# Side-chain edits to a minibinder against an ABM domain

The starting design is a 90-residue minibinder that lays its first helix across a helix, a loop and a strand of its target, an ABM domain-containing protein. All structures and outcomes here are computed, by modelling each complex and scoring its interface, rather than measured.

Target sequence: MAVAVIMEFTGATLEQYDQVIGKMGLTPAGPAPAGALGHWVAATDDGILVTDLWRSRELYDAFAKEQIGPFSVEAGFPGPPKVTYLEAHNYFTPGAAA

Starting design: QKADQRNMTDIFAEAKIEHGDKVLDQADALDAGLPAEASGGLNPAQMRAKLKQVRRKIKNLIREVERAGYHKYLKRLRRLLRRVRRQIAQ

The two are predicted to dock like this:
Amino acid sequence: MAVAVIMEFTGATLEQYDQVIGKMGLTPAGPAPAGALGHWVAATDDGILVTDLWRSRELYDAFAKEQIGPFSVEAGFPGPPKVTYLEAHNYFTPGAAA
Amino acid sequence: QKADQRNMTDIFAEAKIEHGDKVLDQADALDAGLPAEASGGLNPAQMRAKLKQVRRKIKNLIREVERAGYHKYLKRLRRLLRRVRRQIAQ
Repeated sequence: MAVAVIMEFTGATLEQYDQVIGKMGLTPAGPAPAGALGHWVAATDDGILVTDLWRSRELYDAFAKEQIGPFSVEAGFPGPPKVTYLEAHNYFTPGAAA
Repeated sequence: QKADQRNMTDIFAEAKIEHGDKVLDQADALDAGLPAEASGGLNPAQMRAKLKQVRRKIKNLIREVERAGYHKYLKRLRRLLRRVRRQIAQ
């Protein structure tokens, strides 16, 4: 079952996020990490909000342990996100409905 | 849930420890890689070039440590940098 993962990173900046994404080698054109279905980020009043959609919680957990944690720490993120996990009842992406 | 949030907290704490360990390993490698004072391995020009290379790597590591907020490693790295600068000045 697909999972939505909402990550609230208080005190982090988009510049730090760009450093993390660059180290992961990710771009909007791809490739996406195995199991990732959607991703967007926005600045908030006190940090950044990172939202993901994954094929499974297990794939997200592995990616978080192997890449999100290490690269965020290296970039100077102040701490771990407040995280919310929601079962994705339905979702739409360009070309997915075909 | 509380267990889910603790998982991310543990991931960040573990990552911070591992990054700190990598910094210490890099510092140890730079220290061990300093040329011996004996003339058997390197001529003076090769010695100066090697020391300048090590100096650059130490400076880069200090910047990384400052960016990440690992202030406790800075004293050791700055001491290593001073030692290398003294050897270059000779």

Binder Phe12 sits among target Phe9, Gly69, Ser72, Val73 and the loop stretch Gly79 to Pro81. Around it, binder Met8 touches target Ala64, Pro81 and Val83, while binder Ile11, Ala15, Lys16 and His19 follow the target helix. Binder Asp4 and Glu14 form salt bridges with target Arg57 and Lys65, respectively, and binder Gln5 hydrogen-bonds to the backbone of target Val83.

Every edit is to the binder. Each mutant is made from and compared with the reference, the best design so far.

## Phe12→Arg

What happens when arginine replaces this aromatic residue in the first helix?

Result: The mutant ranks far worse than the starting design. Phenylalanine fits against a largely nonpolar patch of the target, whereas the arginine version cannot be placed with confidence. A charged group probably suits that patch poorly.

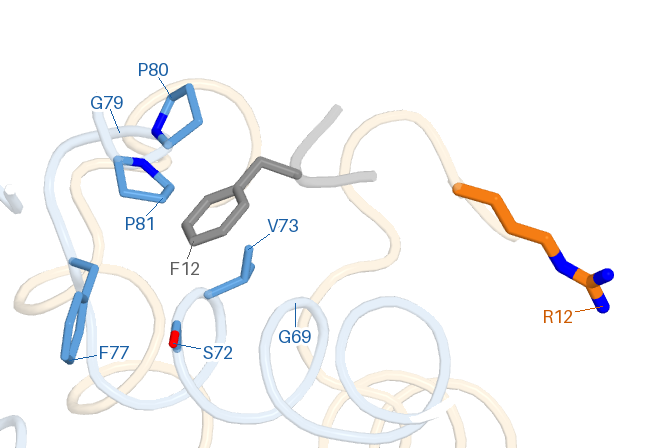
Phe12→Arg laid onto the reference pose, with the old side chain gray, the new one orange and target residues including Gly69, Val73 and Pro80 blue. Here and below, any dashes link polar atoms that lie close in one sampled model; the text follows the consensus of the predictions, so the two can differ.

## Asn7→Gln

Does lengthening this first-helix amide by one carbon matter?

Result: Predicted binding is greatly improved, and the mutant becomes the reference. Asn7 has no stable partner, but Gln7 hydrogen-bonds to target Arg57 and Asp61. The added reach appears to outweigh losses elsewhere: the binder's Glu14 salt bridge, its Met8 contact with target Ala64 and its Phe12 contact with target Val73.

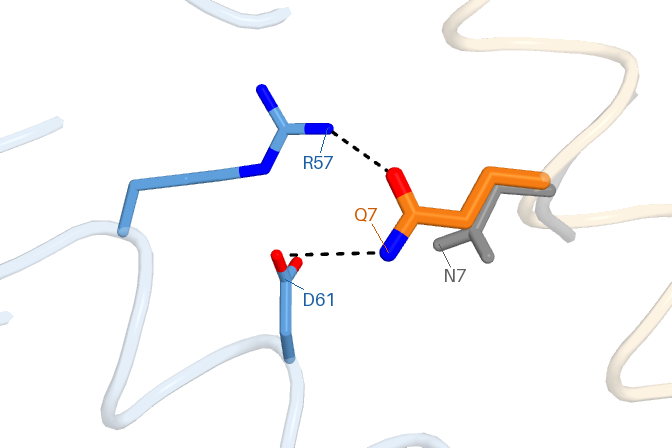
Asn7→Gln beside target Arg57 and Asp61.

## Phe12→Gln

How does a neutral polar side chain fare at position 12?

Result: It scores far below the reference. No reliable bound arrangement emerges, suggesting that even an uncharged amide cannot replace the ring's packing against the target's glycines and prolines.

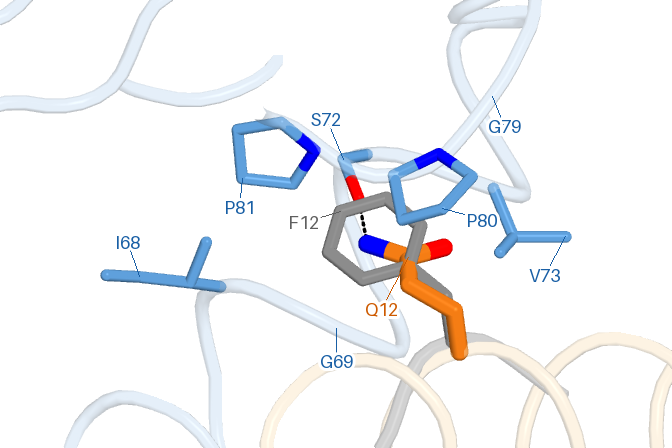
Phe12→Gln with target residues including Gly69, Ser72 and Pro80.

## Met8→Leu

What follows from exchanging one hydrophobic residue for another in the first helix?

Result: The mutant ranks far lower. In the reference, Met8 touches target Tyr60, Pro81 and Val83; leucine keeps the last two but misses Tyr60. Methionine's longer, unbranched chain probably reaches where leucine cannot.

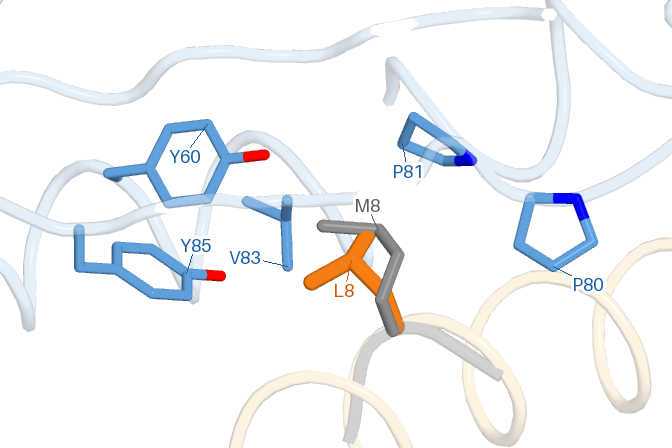
Met8→Leu with target residues including Tyr60, Pro81 and Val83.

## Asp4→Phe

How does a ring compare with an acid near the binder's amino terminus?

Result: It is inferior by the score. Phenylalanine rests against target Arg57 and keeps aspartate's contact with target Tyr85, but the salt bridge to Arg57 is gone. Charge pairing seems more valuable here than extra bulk.

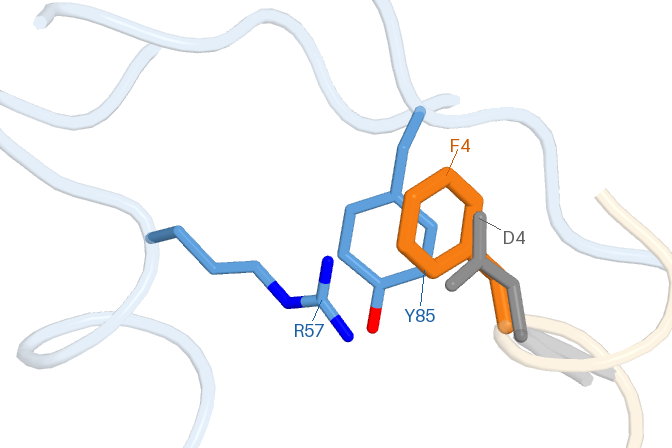
Asp4→Phe beside target Arg57 and Tyr85.

## Phe12→Ala

What if position 12 stays nonpolar but shrinks to a methyl group?

Result: Predicted binding is sharply reduced. Without the ring that spans target Phe9, Gly69 and the loop, the binder's placement becomes uncertain. Nonpolar character apparently needs enough volume behind it.

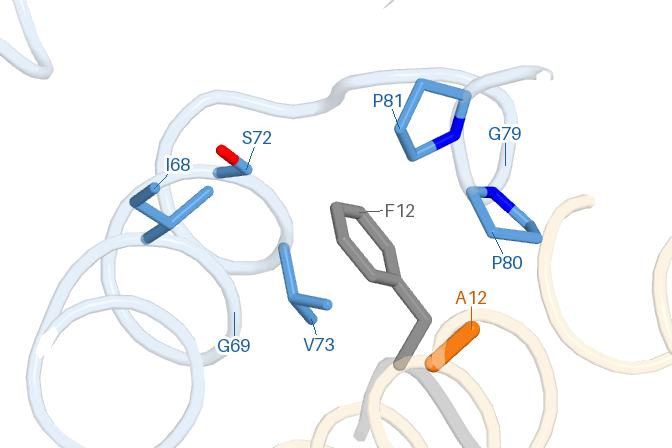
Phe12→Ala laid onto the reference pose, near target Gly69, Pro80 and Pro81.

## Ile11→Trp

What does a much larger side chain do at this first-helix position?

Result: The mutant ranks worse. Tryptophan retains isoleucine's contacts with target Ala64 and Lys65 and adds target Asp61, but binder Gln7 loses its hydrogen bond to that aspartate. The ring may be crowding a useful neighbour.

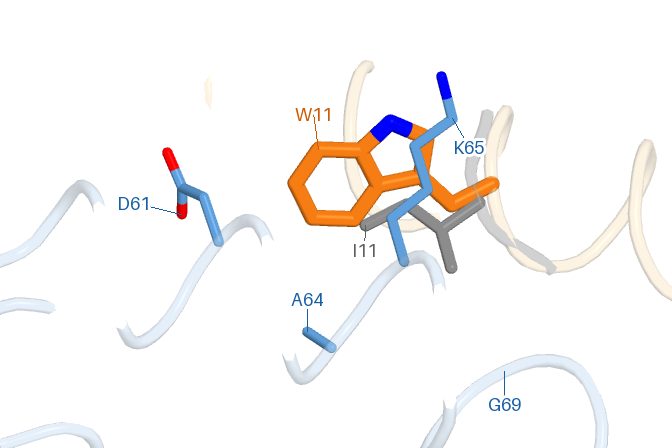
Ile11→Trp with target Asp61, Ala64, Lys65 and Gly69.

## Ala15→Tyr

One helical turn further along, how does tyrosine compare with alanine?

Result: It is far inferior by the score. Alanine lies close against target Gly69, Pro70 and Val73, while tyrosine yields no dependable model of the complex. The helices probably approach too closely here to admit a ring.

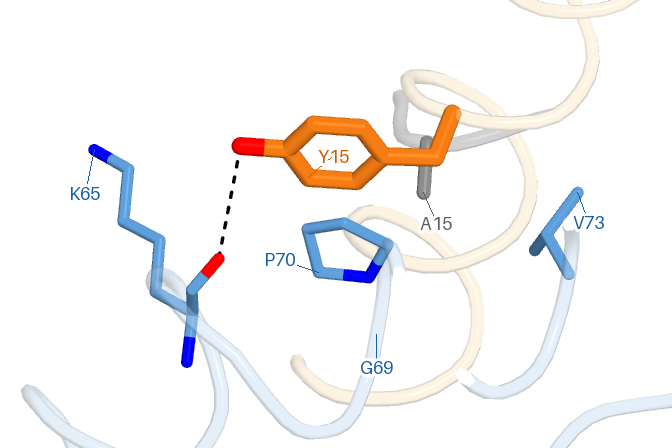
Ala15→Tyr with target Lys65, Gly69, Pro70 and Val73.

## Phe12→Ser

What is the effect of a small hydroxyl side chain at position 12?

Result: This mutant falls far below the reference by the score, and how it would sit on the target is unclear. Serine supplies neither the bulk nor the nonpolar surface that phenylalanine presents to the target loop, which likely explains the drop.

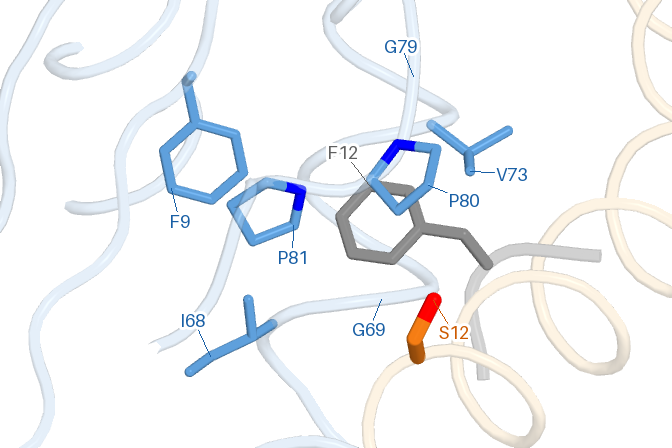
Phe12→Ser laid onto the reference pose, near target Phe9, Gly69 and Pro80.

## Glu64→Gln

Does removing a charge from the binder's second helix matter?

Result: The mutant ranks lower. Binder Glu64 has no consistent target contact in this reference, and glutamine only grazes target Glu74. These contacts do not explain the decline.

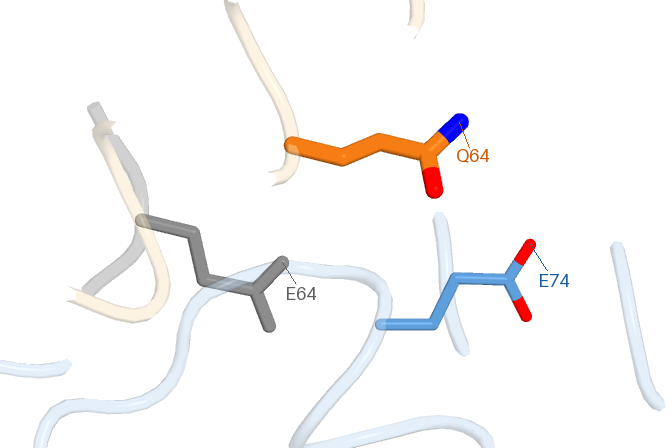
Glu64→Gln near target Glu74, with the old binder laid onto the new pose.

## Ile11→Gln

How does a polar residue fare at position 11?

Result: Predicted binding is reduced. Glutamine still touches target Lys65 and replaces packing against target Ala64 with a hydrogen bond to its backbone. Binder Phe12 trades target Phe9 for Val73 and Phe77, and binder Gln7 loses its bonds to target Arg57 and Asp61, plausibly the larger cost.

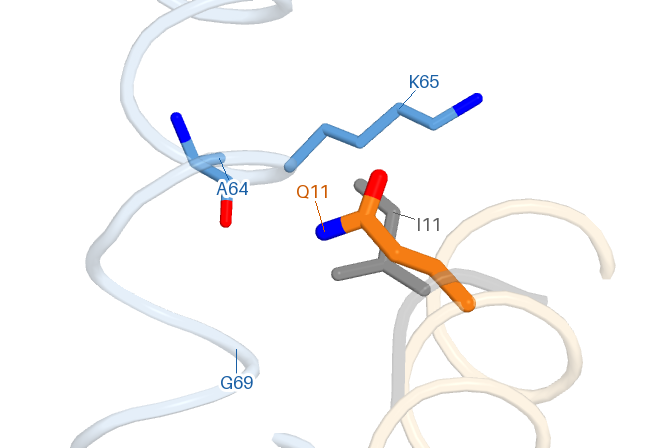
Ile11→Gln with target Ala64, Lys65 and Gly69.

## Phe12→Tyr

What does adding a hydroxyl to the ring do?

Result: The mutant scores below the reference. Tyrosine keeps most of the packing, adds target Val73 and hydrogen-bonds to target Ser72, but loses target Phe9. The new bond may not repay the cost of taking a hydroxyl out of water.

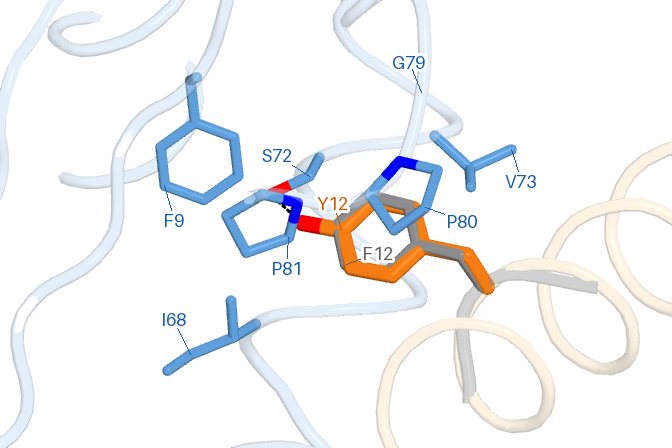
Phe12→Tyr with target residues including Phe9, Ser72 and Val73.

## Lys16→Leu

How does leucine compare with lysine at this first-helix position?

Result: It ranks better, so Leu16 joins Gln7 in the reference. Both lysine and leucine touch target Val73, but leucine is probably the better match for that nonpolar side chain. Binder Leu61, in the second helix, also gains contact with target Pro80.

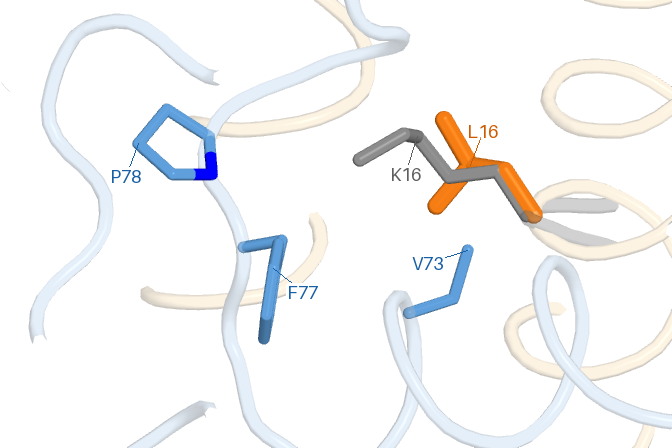
Lys16→Leu with target Val73, Phe77 and Pro78.

## Ile11→Leu

Does moving the side chain's branch point matter at position 11?

Result: The mutant is inferior by the score. Leucine keeps target Ala64 and Lys65 and adds Gly69, while binder Phe12 gains target Val73 but loses Phe9, Gly69 and Ser72. Isoleucine's shape may fit better beside the ring, though the contacts alone do not establish this.

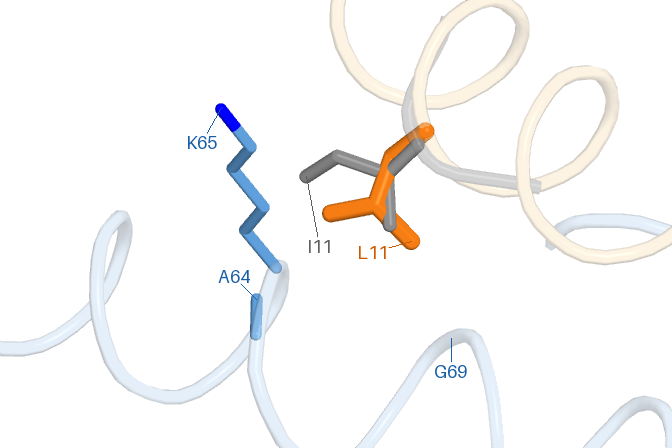
Ile11→Leu with target Ala64, Lys65 and Gly69.

## Phe12→Trp

How does a larger aromatic residue fare at position 12?

Result: Predicted binding is about unchanged, and Phe12 stays. Tryptophan hydrogen-bonds to target Ser72 and gains target Val73, Phe77 and Pro78, while giving up Phe9, Gly69 and Pro81. The gains and losses appear to balance.

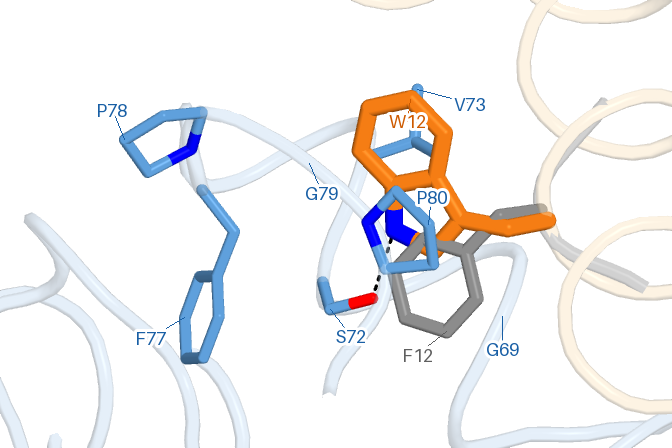
Phe12→Trp with target residues including Ser72, Phe77 and Pro78.

## Glu64→Ser

What happens when this second-helix acid becomes short and neutral?

Result: The mutant ranks about level with the reference, which is retained. Binder Glu64 now touches target Pro80, whereas serine has no lasting contact, suggesting that this interaction contributes little.

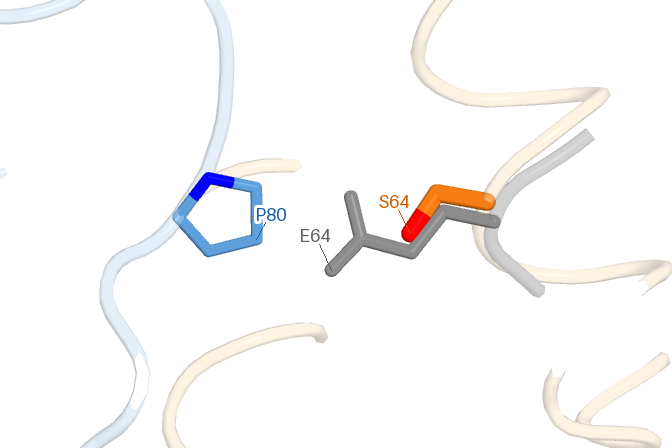
Glu64→Ser near target Pro80.

## Lys57→Leu

What does replacing lysine with leucine do in the second helix?

Result: The mutant ranks higher and becomes the reference. Lysine's hydrogen bond to the backbone of target Val73 gives way to leucine packing against target Val73, Gly76 and Pro78. Binder Asn60 gains a hydrogen bond to the backbone of that proline, while binder Phe12 exchanges target Phe9, Gly69 and Ser72 for Val73. Fuller coverage of the nonpolar loop is the likely benefit.

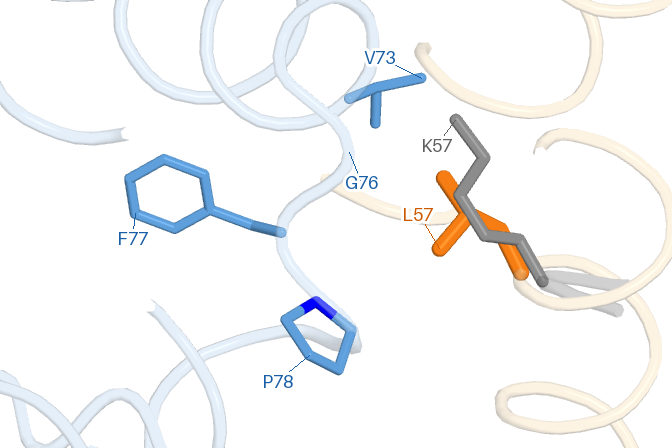
Lys57→Leu with target Val73, Gly76, Phe77 and Pro78.

## Phe12→Trp alongside Leu57

With binder Leu57 in place, how does tryptophan compare at position 12?

Result: It scores about the same as the reference, so Phe12 remains. Tryptophan keeps the contacts with target Val73, Gly79 and Pro80 and adds target Phe9, Gly69, Ser72, Phe77 and Pro81. Touching more residues does not by itself raise a design's rank.

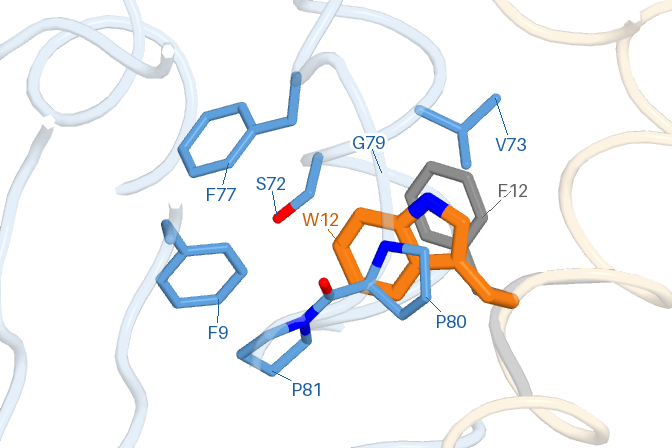
Phe12→Trp with target residues including Phe9, Phe77 and Pro81.

## Leu16→Pro

What is the effect of proline at position 16?

Result: The mutant ranks far worse. Leucine rests against target Val73, but the proline version has no trustworthy placement. Proline lacks the backbone hydrogen that helical bonding needs, so it probably distorts the first helix.

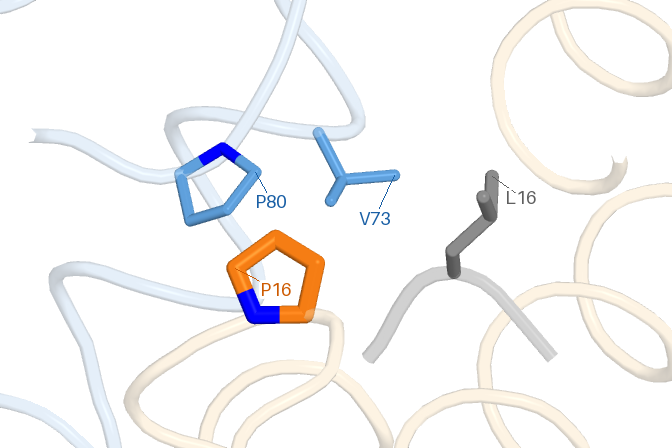
Leu16→Pro laid onto the reference pose, near target Val73 and Pro80.

## The final design: Asn7→Gln/Lys16→Leu/Lys57→Leu

The best design of the series carries these three edits, ranks far better than the start and has a confidently predicted interface.

Final sequence: QKADQRQMTDIFAEALIEHGDKVLDQADALDAGLPAEASGGLNPAQMRAKLKQVRRLIKNLIREVERAGYHKYLKRLRRLLRRVRRQIAQ

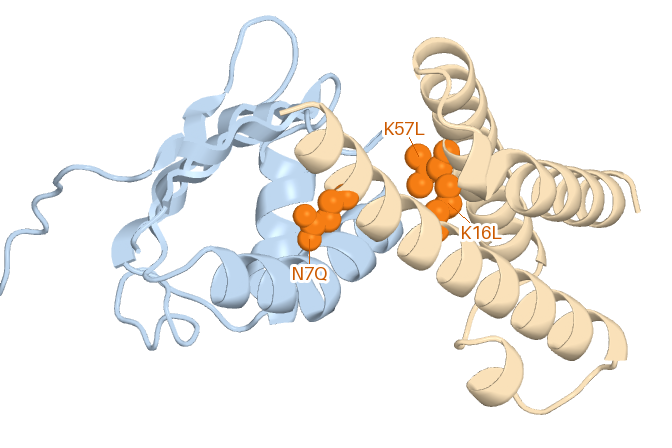
The whole final complex, with the target pale blue, the binder pale orange and the side chains of Asn7→Gln/Lys16→Leu/Lys57→Leu as orange spheres.

## What this target wants from a binder

The predictions favor a nonpolar core on the binder's first helix. Position 12 calls for an aromatic ring against the target loop, with phenylalanine and tryptophan about equal and tyrosine behind. Among the residues tried, methionine is preferred at 8, isoleucine at 11 and alanine at 15.

At one end of this core, the predictions favor polar partners: binder Asp4 for target Arg57, and binder Gln7, long enough to reach target Arg57 and Asp61. At the other, they favor leucine over lysine at binder positions 16 and 57, covering target Val73 and the adjoining loop. Binder position 64 tolerates serine, although glutamine ranks lower.

The models argue against small or nonaromatic polar residues at binder position 12, a bulky ring at 15 and proline at 16. They also disfavor edits at 4 and 11 that add a contact at the expense of the salt bridge or hydrogen bonds to target Arg57 and Asp61.